Q: The target is ASCH domain-containing protein, a bacterial protein, and the binder is an antibody Fv whose heavy (HC) and light (LC) chains are each numbered sequentially from their first residue.
Target sequence: MQNYPEKTCSIDRLVTHTKLVEAALAGKKTQQRRNGVYGYPNEEFELEGVTFVITDLKQERLGDMTDVEAQAEGYPTLAMYKDLILRMHAGMKWDDDGVAWVHSFAIK
Starting binder: VH: QVQLVQSGAEVKKPGASVKVSCKASGYTFTDHYMHWVRQAPGQGLEWMGETDAKSDEATYNEKFKGKATMTRDTSTSTAYMELSSLRSEDTAVYYCTIGVDRRTDLAYWGQGTLVTVSS VL: DIVMTQTPLSLSVTPGQPASISCRSSQSVVYVNGINYLEWYLQKPGQSPKLLIYKASNRASGVPDRFSGSGSGTGFTLKISRVEAEDVGVYYCFQNYLMLATFGGGTKLEIK

Modelled complex:
């Protein structure tokens, strides 16, 4: 049995930007990175009336991301992911040694 | 019917701040992104940024990052855009507008608010 | 930032004649869902902008069928099949592809 830390936010806040919701509904976005845990494996959440389930939860270094991880986040490339994340969060700097909780999900 | 009614024209001195309001009616305020657009005299349209009225998260055009602050109050269905450290080049008409397809398709616009910055 | 370049900067058109306005983006505006997030706006003198075309080719409610949009990826065109006096104003293309959005520089349409 794996012990996860306590959630830092509601699973209903896992995917918020409507563009990312569109990508998730299209089956193109399968992951969401957050600084803390928003949901545990087998938890369900809804995006525009469609039920999704958390399939995996793990920590990954930001410096280990490639275009593949960026595309799973709903971004065409890693360069765009980095640029837009920094623009969306004023004062944030990209830190290759930073660690994020990766929530993998799929339509139930 | 959807309406976006903006606060009135403002005349400010350099270094001051201004806060423009945009009161929304005729739709569920939290279902749509609010966008802000600037138009300097005789110039084209410039997208300044957006807020998700539901989450209060904002995304800014890099040009206006640190200059503009976009917020909202769901209890009054009102969006706000504040400009700090005003300079003469901030003289412009400022529009609020909503994406009818939640974020896109800016079909409804406020009437515009003229902000004049002069010494 | 995605730069949107419009040509021409201005047009002078006799009523009843066609007009064509080009918009080019510095990178593709097709999102992962296959949609071109490209819009066209008309700002008539003294008025707020008005949505004409969304998702590259769809006319907004109330827009006459003489207006049409076409294109994909990086190149887009707005056509007016027969220009009328009420079409005077400045036309803007607008990309809303991802988290950041950009207007083109505008194209002024005049009658004569």
């Amino acid at each position: 049995m794996q012990n996860y830390p306590e959630k830092t936010c509601s699973i209903d806040r896992l995917v918020t930007h409507t563009k990312l919701v569109e990508a998730a509904l299209a089956g193109k976005k399968t992951q969401q990175r957050r600084n803390g845990v928003y949901g545990y494996p087998n938890e369900e959440f809804e995006l525009e009336g469609v039920t999704f389930v958390i399939t995996d939860l793990k920590q990954e270094r930001l410096g280990d991301m490639t275009d593949v991880e960026a595309q799973a986040e709903g971004y065409p490339t890693l360069a765009m992911y980095k640029d837009l994340i920094l623009r969306m969060h004023a004062g944030m700097k990209w830190d290759d040694d930073g660690v994020a909780w990766v929530h993998s999900f799929a339509i139930k | 019917q959807v309406q976006l009614v903006q606060s009135g024209a403002e005349v400010k001195k350099p270094g001051a701040s201004v806060k423009v309001s945009c009161k929304a009616s005729g739709y569920t305020f939290t279902d749509h992104y609010m966008h802000w657009v600037r138009q300097a005299p005789g110039q084209g349209l410039e997208w300044m940024g957006e807020t998700d009225a539901k989450s209060d998260e904002a995304t800014y055009n890099e040009k206006f990052k640190g200059k503009a602050t976009m917020t909202r109050d769901t209890s009054t269905s009102t969006a706000y855009m504040e400009l700090s450290s005003l300079r003469s080049e901030d003289t412009a008409v400022y529009y609020c507008t909503i994406g009818v397809d939640r974020r896109t398709d800016l079909a409804y616009w406020g009437q515009g608010t003229l902000v004049t910055v002069s010494s | 930032d995605i730069v949107m370049t419009q040509t021409p900067l201005s047009l002078s058109v006799t009523p009843g004649q066609p007009a064509s306005i080009s918009c080019r983006s510095s990178q593709s505006v097709v999102y992962v869902n296959g949609i071109n997030y490209l819009e066209w706006y008309l700002q008539k003198p003294g008025q707020s902008p008005k949505l004409l075309i969304y998702k590259a080719s769809n006319r907004a409610s109330g827009v006459p069928d003489r207006f049409s949009g076409s294109g994909s990826g990086t190149g887009f065109t707005l056509k007016i099949s027969r220009v009328e006096a009420e079409d005077v104003g400045v036309y803007y293309c607008f990309q809303n592809y991802l988290m950041l959005a950009t207007f083109g520089g505008g194209t002024k349409l005049e009658i004569k």
Every structure and binding effect discussed here is a computer prediction, and none has been measured in a laboratory. What happens to the start with a double swap, LC Y31F in CDR-L1 and LC L100K in CDR-L3?

A: The mutant scores far below the start, which stays the running best. In the start, LC Y31 lies against the target's K19 and A23 and hydrogen-bonds to the backbone of K19 and G74, while LC L100 rests on the target's L84 and R87. The mutant has no reliable modelled placement, so its new contacts can't be read. F31 lacks the hydroxyl that tyrosine uses for hydrogen bonding, and K100 brings positive charge towards R87; either could hurt, and the pair doesn't say which does.

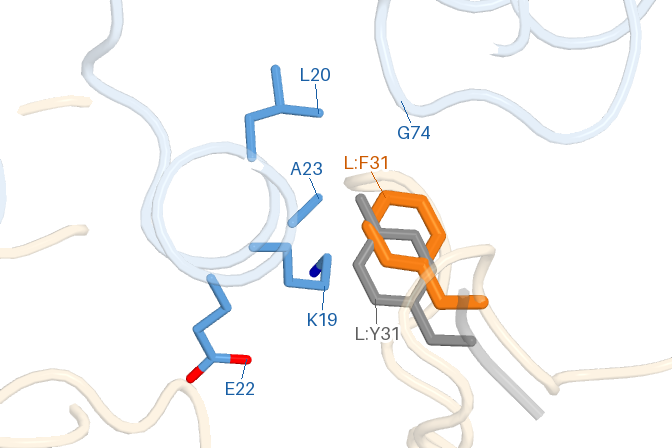
LC Y31F in close-up, with the old side chain in gray, the new one in orange, and the target's K19, L20, E22, A23 and G74 in blue. Here and below, any dashes link polar atoms that lie close in one sampled model; the text follows the consensus of the predictions, so the two can differ.

Q: What about HC E50L in CDR-H2 together with LC N96E in CDR-L3?

A: This mutant scores below the start, so neither swap is kept. HC E50 hydrogen-bonds to the target's H17, and L50 finds no steady contact in its place. At the other site, N96 uses its backbone to hydrogen-bond to the target's K19, and E96 forms a salt bridge with that lysine instead. The likelier weak point is leucine, which cannot replace glutamate's polar contact, but the two effects aren't separated.

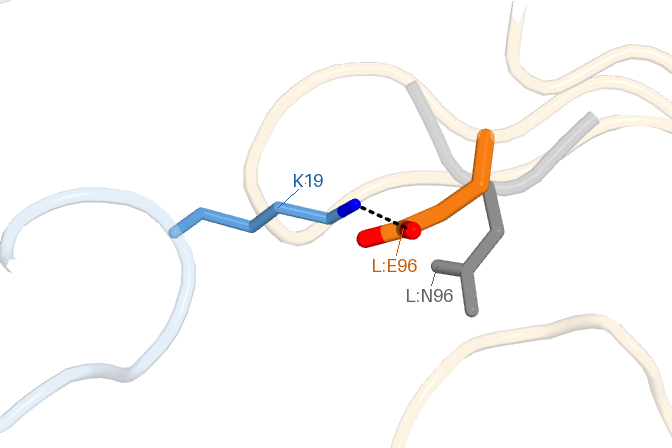
LC N96E beside the target's K19.

Q: And two neighbours in CDR-L3, LC Y97I with LC L98P?

A: The score is about level with the start, and the running best doesn't change. Y97 packs against the target's P76 and M80, whereas I97 moves to Y75. L98 sits on M80 and L84, whereas P98 touches H17 and K19 and makes a backbone hydrogen bond to Y75. HC Y33 and HC D52 gain hydrogen bonds to the target's T16, and HC E57 gains a salt bridge with R34, while LC Y31 loses its bond to the K19 backbone. Gains and losses seem to offset each other, with both new residues still nonpolar.

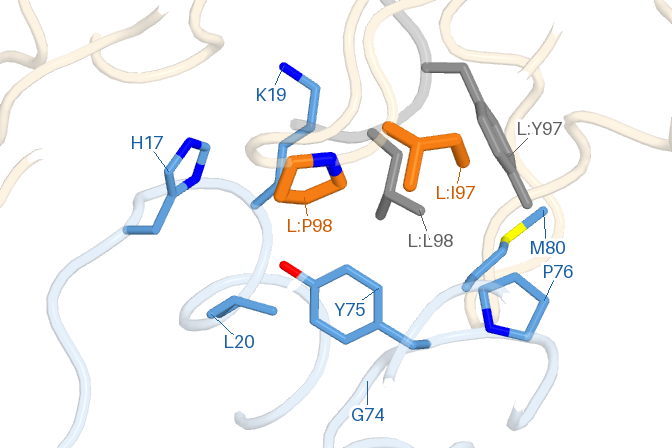
LC Y97I and L98P among the target's H17, K19, L20, G74, Y75, P76 and M80.

Q: Now LC Y31Q on its own, in CDR-L1?

A: The modelled interaction gets weaker, and the start remains the running best. Q31 keeps the hydrogen bond to the backbone of the target's G74 but loses the one to K19, along with the packing on K19 and A23. A new salt bridge between LC K55 and the target's E22 doesn't make up for it. Glutamine can hydrogen-bond but has no aromatic ring, which probably explains the lost packing.

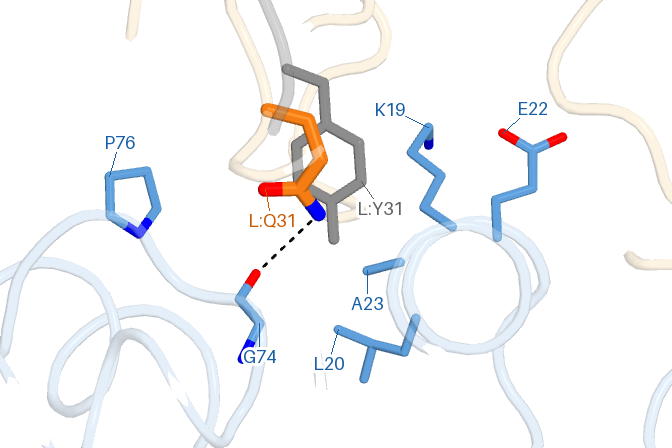
LC Y31Q near the target's K19, L20, E22, A23, G74 and P76.

Q: What does LC Y31L do when combined with LC Y37H, also in CDR-L1?

A: It scores far below the start, and both swaps are dropped. Y31 supplies the packing and backbone hydrogen bonds already described, and Y37 hydrogen-bonds to the target's E22. No dependable pose emerges for the mutant, so what L31 and H37 do is unknown. Leucine can't hydrogen-bond through its side chain, a plausible part of the loss, though H37 may contribute too.

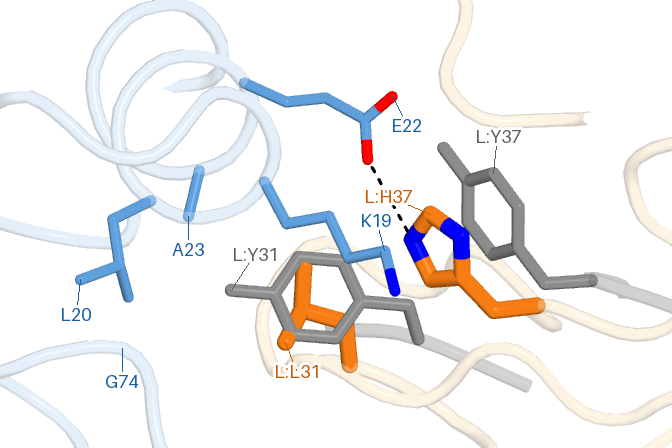
LC Y31L and Y37H facing the target's K19, L20, E22, A23 and G74.

Q: Suppose LC Y31 becomes histidine, Y31H, alongside HC T104K in CDR-H3?

A: The mutant scores below the start, which is kept. H31 still packs on the target's K19 and A23 and hydrogen-bonds to the K19 backbone, but the bond to G74 is gone. T104 only grazes K19 to begin with, and K104 makes no lasting contact. Nearby, LC L98 loses L84 and LC M99 loses L20, despite new HC contacts with the target's T18, E22 and R87. Placing a lysine near the target's K19 may be unfavorable, but the share of each swap is unclear.

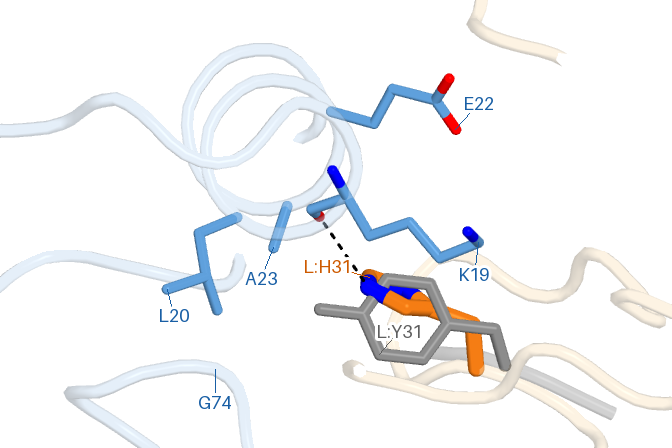
LC Y31H with the target's K19, L20, E22, A23 and G74.

Q: How does LC Y97D fare as a single swap in CDR-L3?

A: It scores far below the start and isn't carried forward. Y97 packs on the target's P76 and M80, two nonpolar side chains. The model gives no trustworthy pose for the mutant, so no replacement contact can be described. A small, charged aspartate is a poor match for that greasy surface, which is the likely reason.

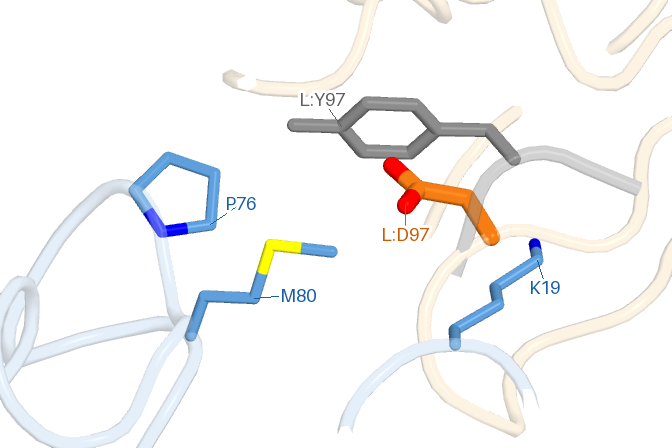
LC Y97D by the target's K19, P76 and M80.

Q: And LC L98V with LC M99Y, in the same loop?

A: The score falls far below the start, so the running best stands. L98 covers the target's M80 and L84, and M99 reaches H17, L20, Y75 and M88. The mutant's placement is too uncertain to show what V98 and Y99 touch. Valine is smaller than leucine, and tyrosine is bulkier and more rigid than methionine, so a poorer fit is plausible, but the pair can't be untangled.

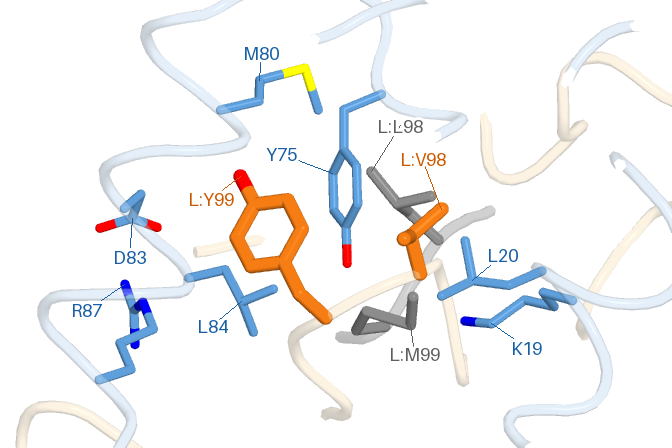
LC L98V and M99Y near the target's K19, L20, Y75, M80, D83, L84 and R87.

Q: What if HC E50L returns, now with LC Y97N?

A: The modelled interaction gets much weaker, and the start is still the running best. The swaps put at risk E50's hydrogen bond to the target's H17 and Y97's packing on P76 and M80. Again the pose can't be relied on, so the new contacts stay unknown. Asparagine is polar and lacks an aromatic ring, which suits P76 and M80 poorly, but E50L could also be contributing.

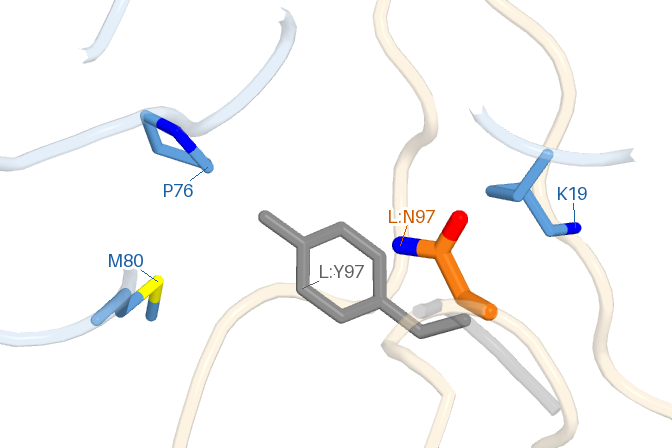
LC Y97N laid onto the earlier design's pose, with the target's K19, P76 and M80.

Q: Try HC E50P with LC L100A?

A: This mutant scores below the start, and neither swap stays. P50 has no steady contact where E50 hydrogen-bonds to the target's H17. A100 just grazes R87, where L100 packs on both L84 and R87. LC Y31 also loses its bond to the K19 backbone, and LC M99 its packing on L20. Both new residues offer less than the old ones, proline in polarity and alanine in size, so the loss may be shared.

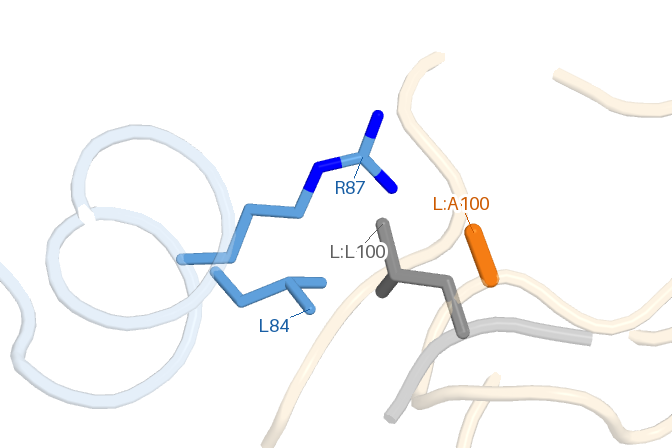
LC L100A beside the target's L84 and R87.

Q: What about two adjacent swaps in CDR-H1, HC H32Y and HC Y33E?

A: The mutant scores above the start and becomes the new running best, carrying both swaps. Y33 packs on the target's H17 and T18. E33 keeps that packing and adds hydrogen bonds to T18, to both its side chain and its backbone. Position 32 has no steady target contact before or after. HC D52 also gains a hydrogen bond to T16. The contacts point to E33, whose acidic group suits a polar threonine, but Y32 isn't tested apart from it.

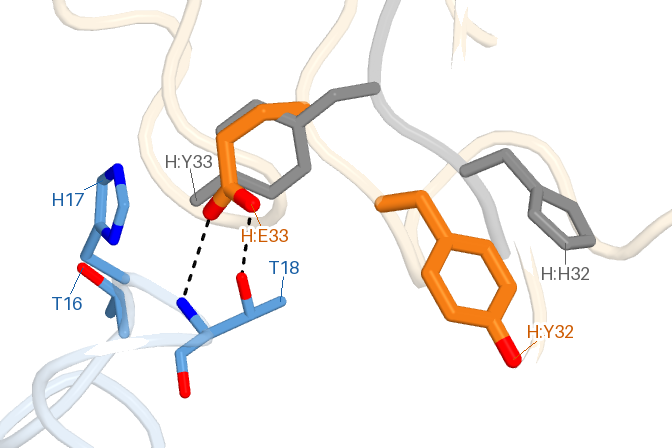
HC H32Y and Y33E with the target's T16, H17 and T18.

Q: On that background, what does LC L100M do?

A: It scores about the same, so the running best keeps L100. M100 holds the packing on the target's L84 and R87 and extends it to D83, while LC L98 loses its contact with K19. One flexible nonpolar side chain stands in for another of similar size, which fits the flat result.

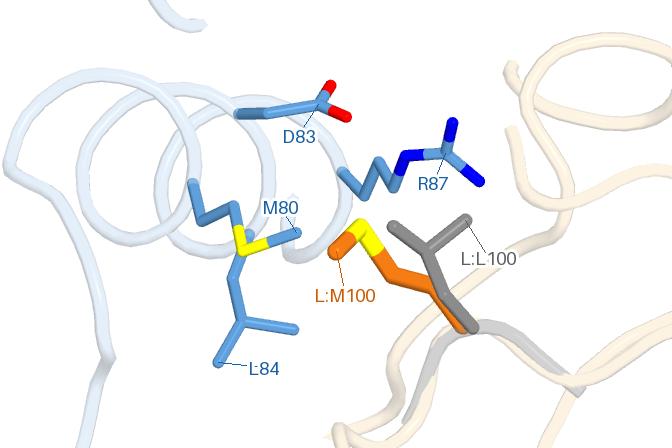
LC L100M near the target's M80, D83, L84 and R87.

Q: And LC Y37G, which strips the side chain from that CDR-L1 position?

A: The score barely moves, and the swap isn't adopted. Y37 packs on the target's K19 and hydrogen-bonds to E22; G37 has no steady contact. LC Y31 also loses A23 and the G74 backbone, and LC N96 its backbone bond to K19. In exchange, HC E57 gains a salt bridge with R34, though LC D1 now sits near D83, a like charge. The gains may cover the losses, but the contacts alone don't settle why the score holds.

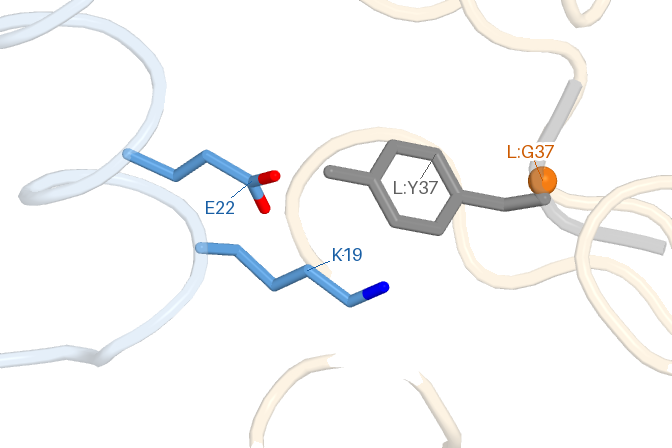
LC Y37G beside the target's K19 and E22.

Q: What does HC D52W do in CDR-H2?

A: The mutant scores above the running best and replaces it, so W52 joins Y32 and E33. D52 hydrogen-bonds to the target's T16 and to the H17 backbone. W52 gives up those bonds and instead packs across T16, H17, L20 and M88. The neighbouring HC A53 and K54 gain backbone-to-backbone hydrogen bonds with T16, while LC Y97 loses P76 and LC L98 loses K19 and L20. The broad aromatic side chain probably suits this partly nonpolar patch better than a small acid, and here one swap accounts for the whole gain.

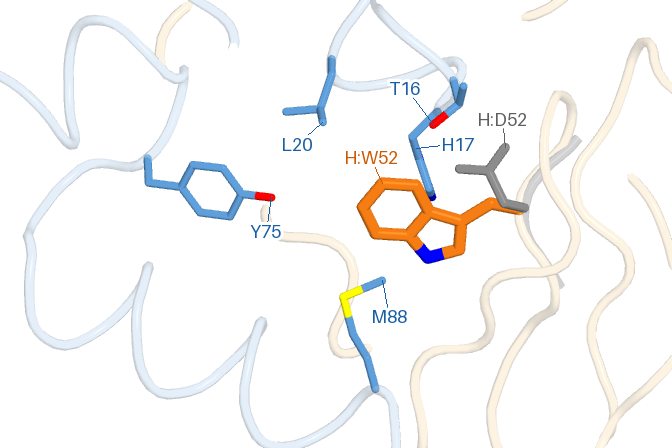
HC D52W among the target's T16, H17, L20, Y75 and M88.

Q: Next, HC D31K in CDR-H1 with LC A101G in CDR-L3?

A: The modelled interaction gets stronger, and both swaps enter the new running best. D31 only skims the target's T18; K31 skims T18 and E48. Position 101 has no steady contact with either residue. Elsewhere, HC R102 gains a salt bridge with the target's E22, while LC Y37 loses its hydrogen bond to that same glutamate. Lysine carries a charge better suited to E48 than aspartate's, but such light contacts don't fully explain the gain, and G101's part is unknown.

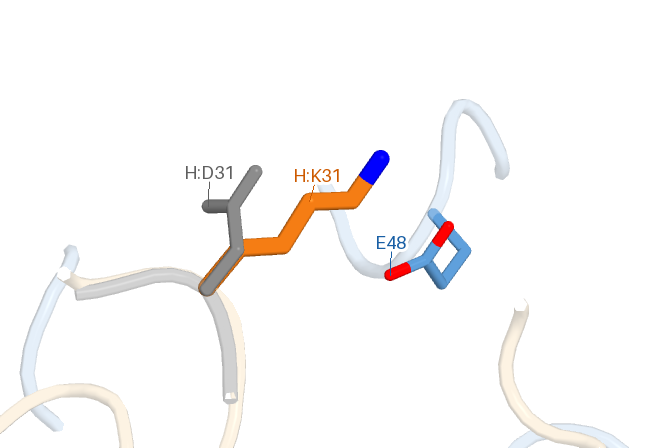
HC D31K near the target's E48.

Q: How does HC A53P score with LC N33D?

A: About level with the running best, which is left as it was. P53 packs on the target's T16 and H17 but loses A53's backbone-to-backbone bond with T16. HC K54 loses a similar bond, and W52 its packing on T16. At the other site, N33 hardly meets E22 and A26, and D33 places a negative charge near the negative E22. New contacts from HC K31 to E48 and HC E33 to H17 may balance those costs.

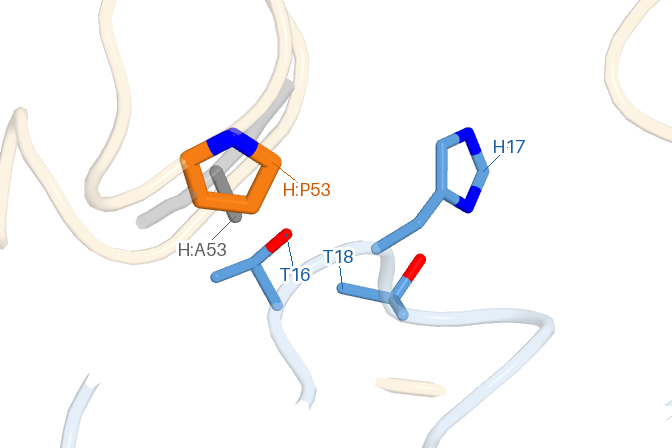
HC A53P with the target's T16, H17 and T18.

Q: What if HC E33Y and HC W52D restore the starting residues at those two positions?

A: The mutant scores far below the running best, so E33 and W52 stay. Y33 still packs on the target's H17 but loses T18 and the hydrogen bonds there. D52 scarcely meets T16, whereas W52 covers T16, H17, L20, L84 and M88. HC A53 and K54 also lose their backbone bonds with T16. Losing the broad aromatic surface and the acidic partner for T18 together likely explains the drop, without showing how much each matters.

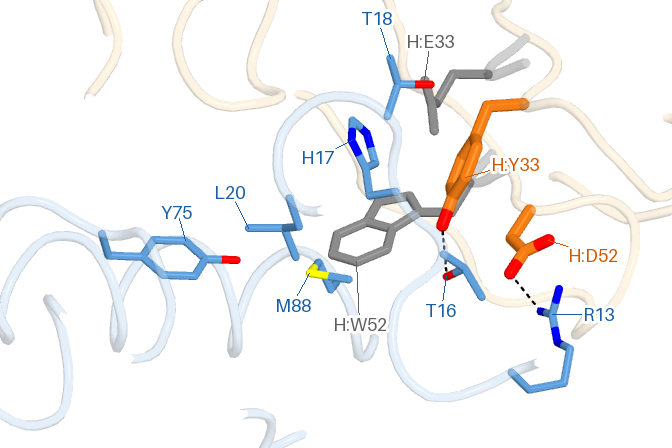
HC E33Y and W52D near the target's R13, T16, H17, T18, L20, Y75 and M88.

Q: And LC Y31I alone, on the same background?

A: It scores far below the running best and is rejected. Y31 packs on the target's K19 and A23 and hydrogen-bonds to the G74 backbone; I31 has no steady contact. LC N96 loses its backbone bond to K19, and LC L100 its packing on L84. LC Y97 regains P76 and M80, but that isn't enough. Isoleucine is nonpolar and has neither ring nor hydroxyl, which plausibly costs both kinds of contact.

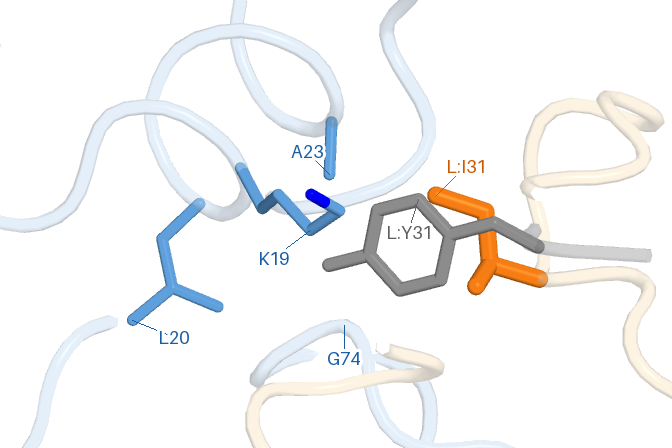
LC Y31I beside the target's K19, L20, A23 and G74.

Q: Which design ends up best, and what sets it apart from the start?

A: The best is the mutant carrying HC D31K, H32Y, Y33E and D52W with LC A101G. It is predicted to score far above the start, with a confidently modelled interface.
Final binder: VH: QVQLVQSGAEVKKPGASVKVSCKASGYTFTKYEMHWVRQAPGQGLEWMGETWAKSDEATYNEKFKGKATMTRDTSTSTAYMELSSLRSEDTAVYYCTIGVDRRTDLAYWGQGTLVTVSS VL: DIVMTQTPLSLSVTPGQPASISCRSSQSVVYVNGINYLEWYLQKPGQSPKLLIYKASNRASGVPDRFSGSGSGTGFTLKISRVEAEDVGVYYCFQNYLMLGTFGGGTKLEIK

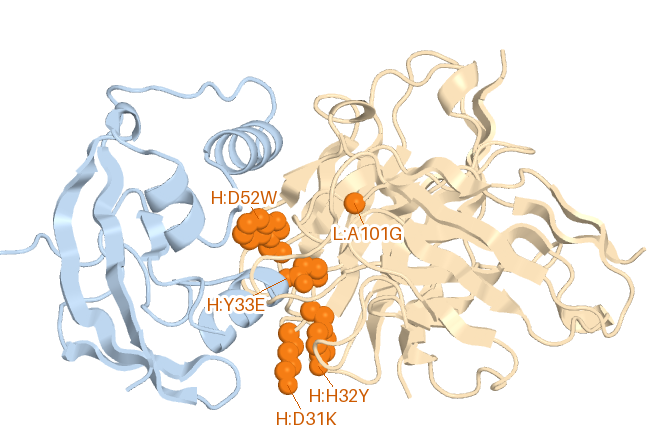
The whole final complex, with the target in pale blue, the binder in pale orange, and the side chains that differ from the start as orange spheres.

Q: So what does this target want from a binder?

A: The predictions favor a tyrosine at LC 31, against the target's K19, A23 and G74. Glutamine and isoleucine each score lower alone, and phenylalanine, leucine and histidine do so in pairs. A side chain there seems to need both an aromatic ring and a hydrogen-bonding group.

At HC 52, they favor a broad aromatic such as tryptophan over T16, H17, L20 and M88. At HC 33, glutamate looks suited to T18, though it is only ever tested with a partner swap. HC E50, which bonds to H17, also looks worth keeping: leucine and proline both appear in weaker mutants, always with another swap.

In CDR-L3, nonpolar side chains suit the surface around P76, M80, L84 and R87. At LC 97, aspartate alone is strongly disfavored and asparagine fares badly in a pair, while isoleucine is tolerated beside P98. At LC 100, methionine matches leucine; alanine and lysine appear only in weaker pairs. LC 98 and 99 are less clear, since V98 with Y99 scores far lower, yet P98 with I97 holds level.

LC 37 looks more forgiving, as even glycine holds the score. Charge is worth matching too: an acid near R34 or R87, a base near E22 and perhaps E48. What the predictions advise against is polar or charged residues at LC 97, and any trade of LC Y31 for a side chain that lacks its ring or its hydroxyl.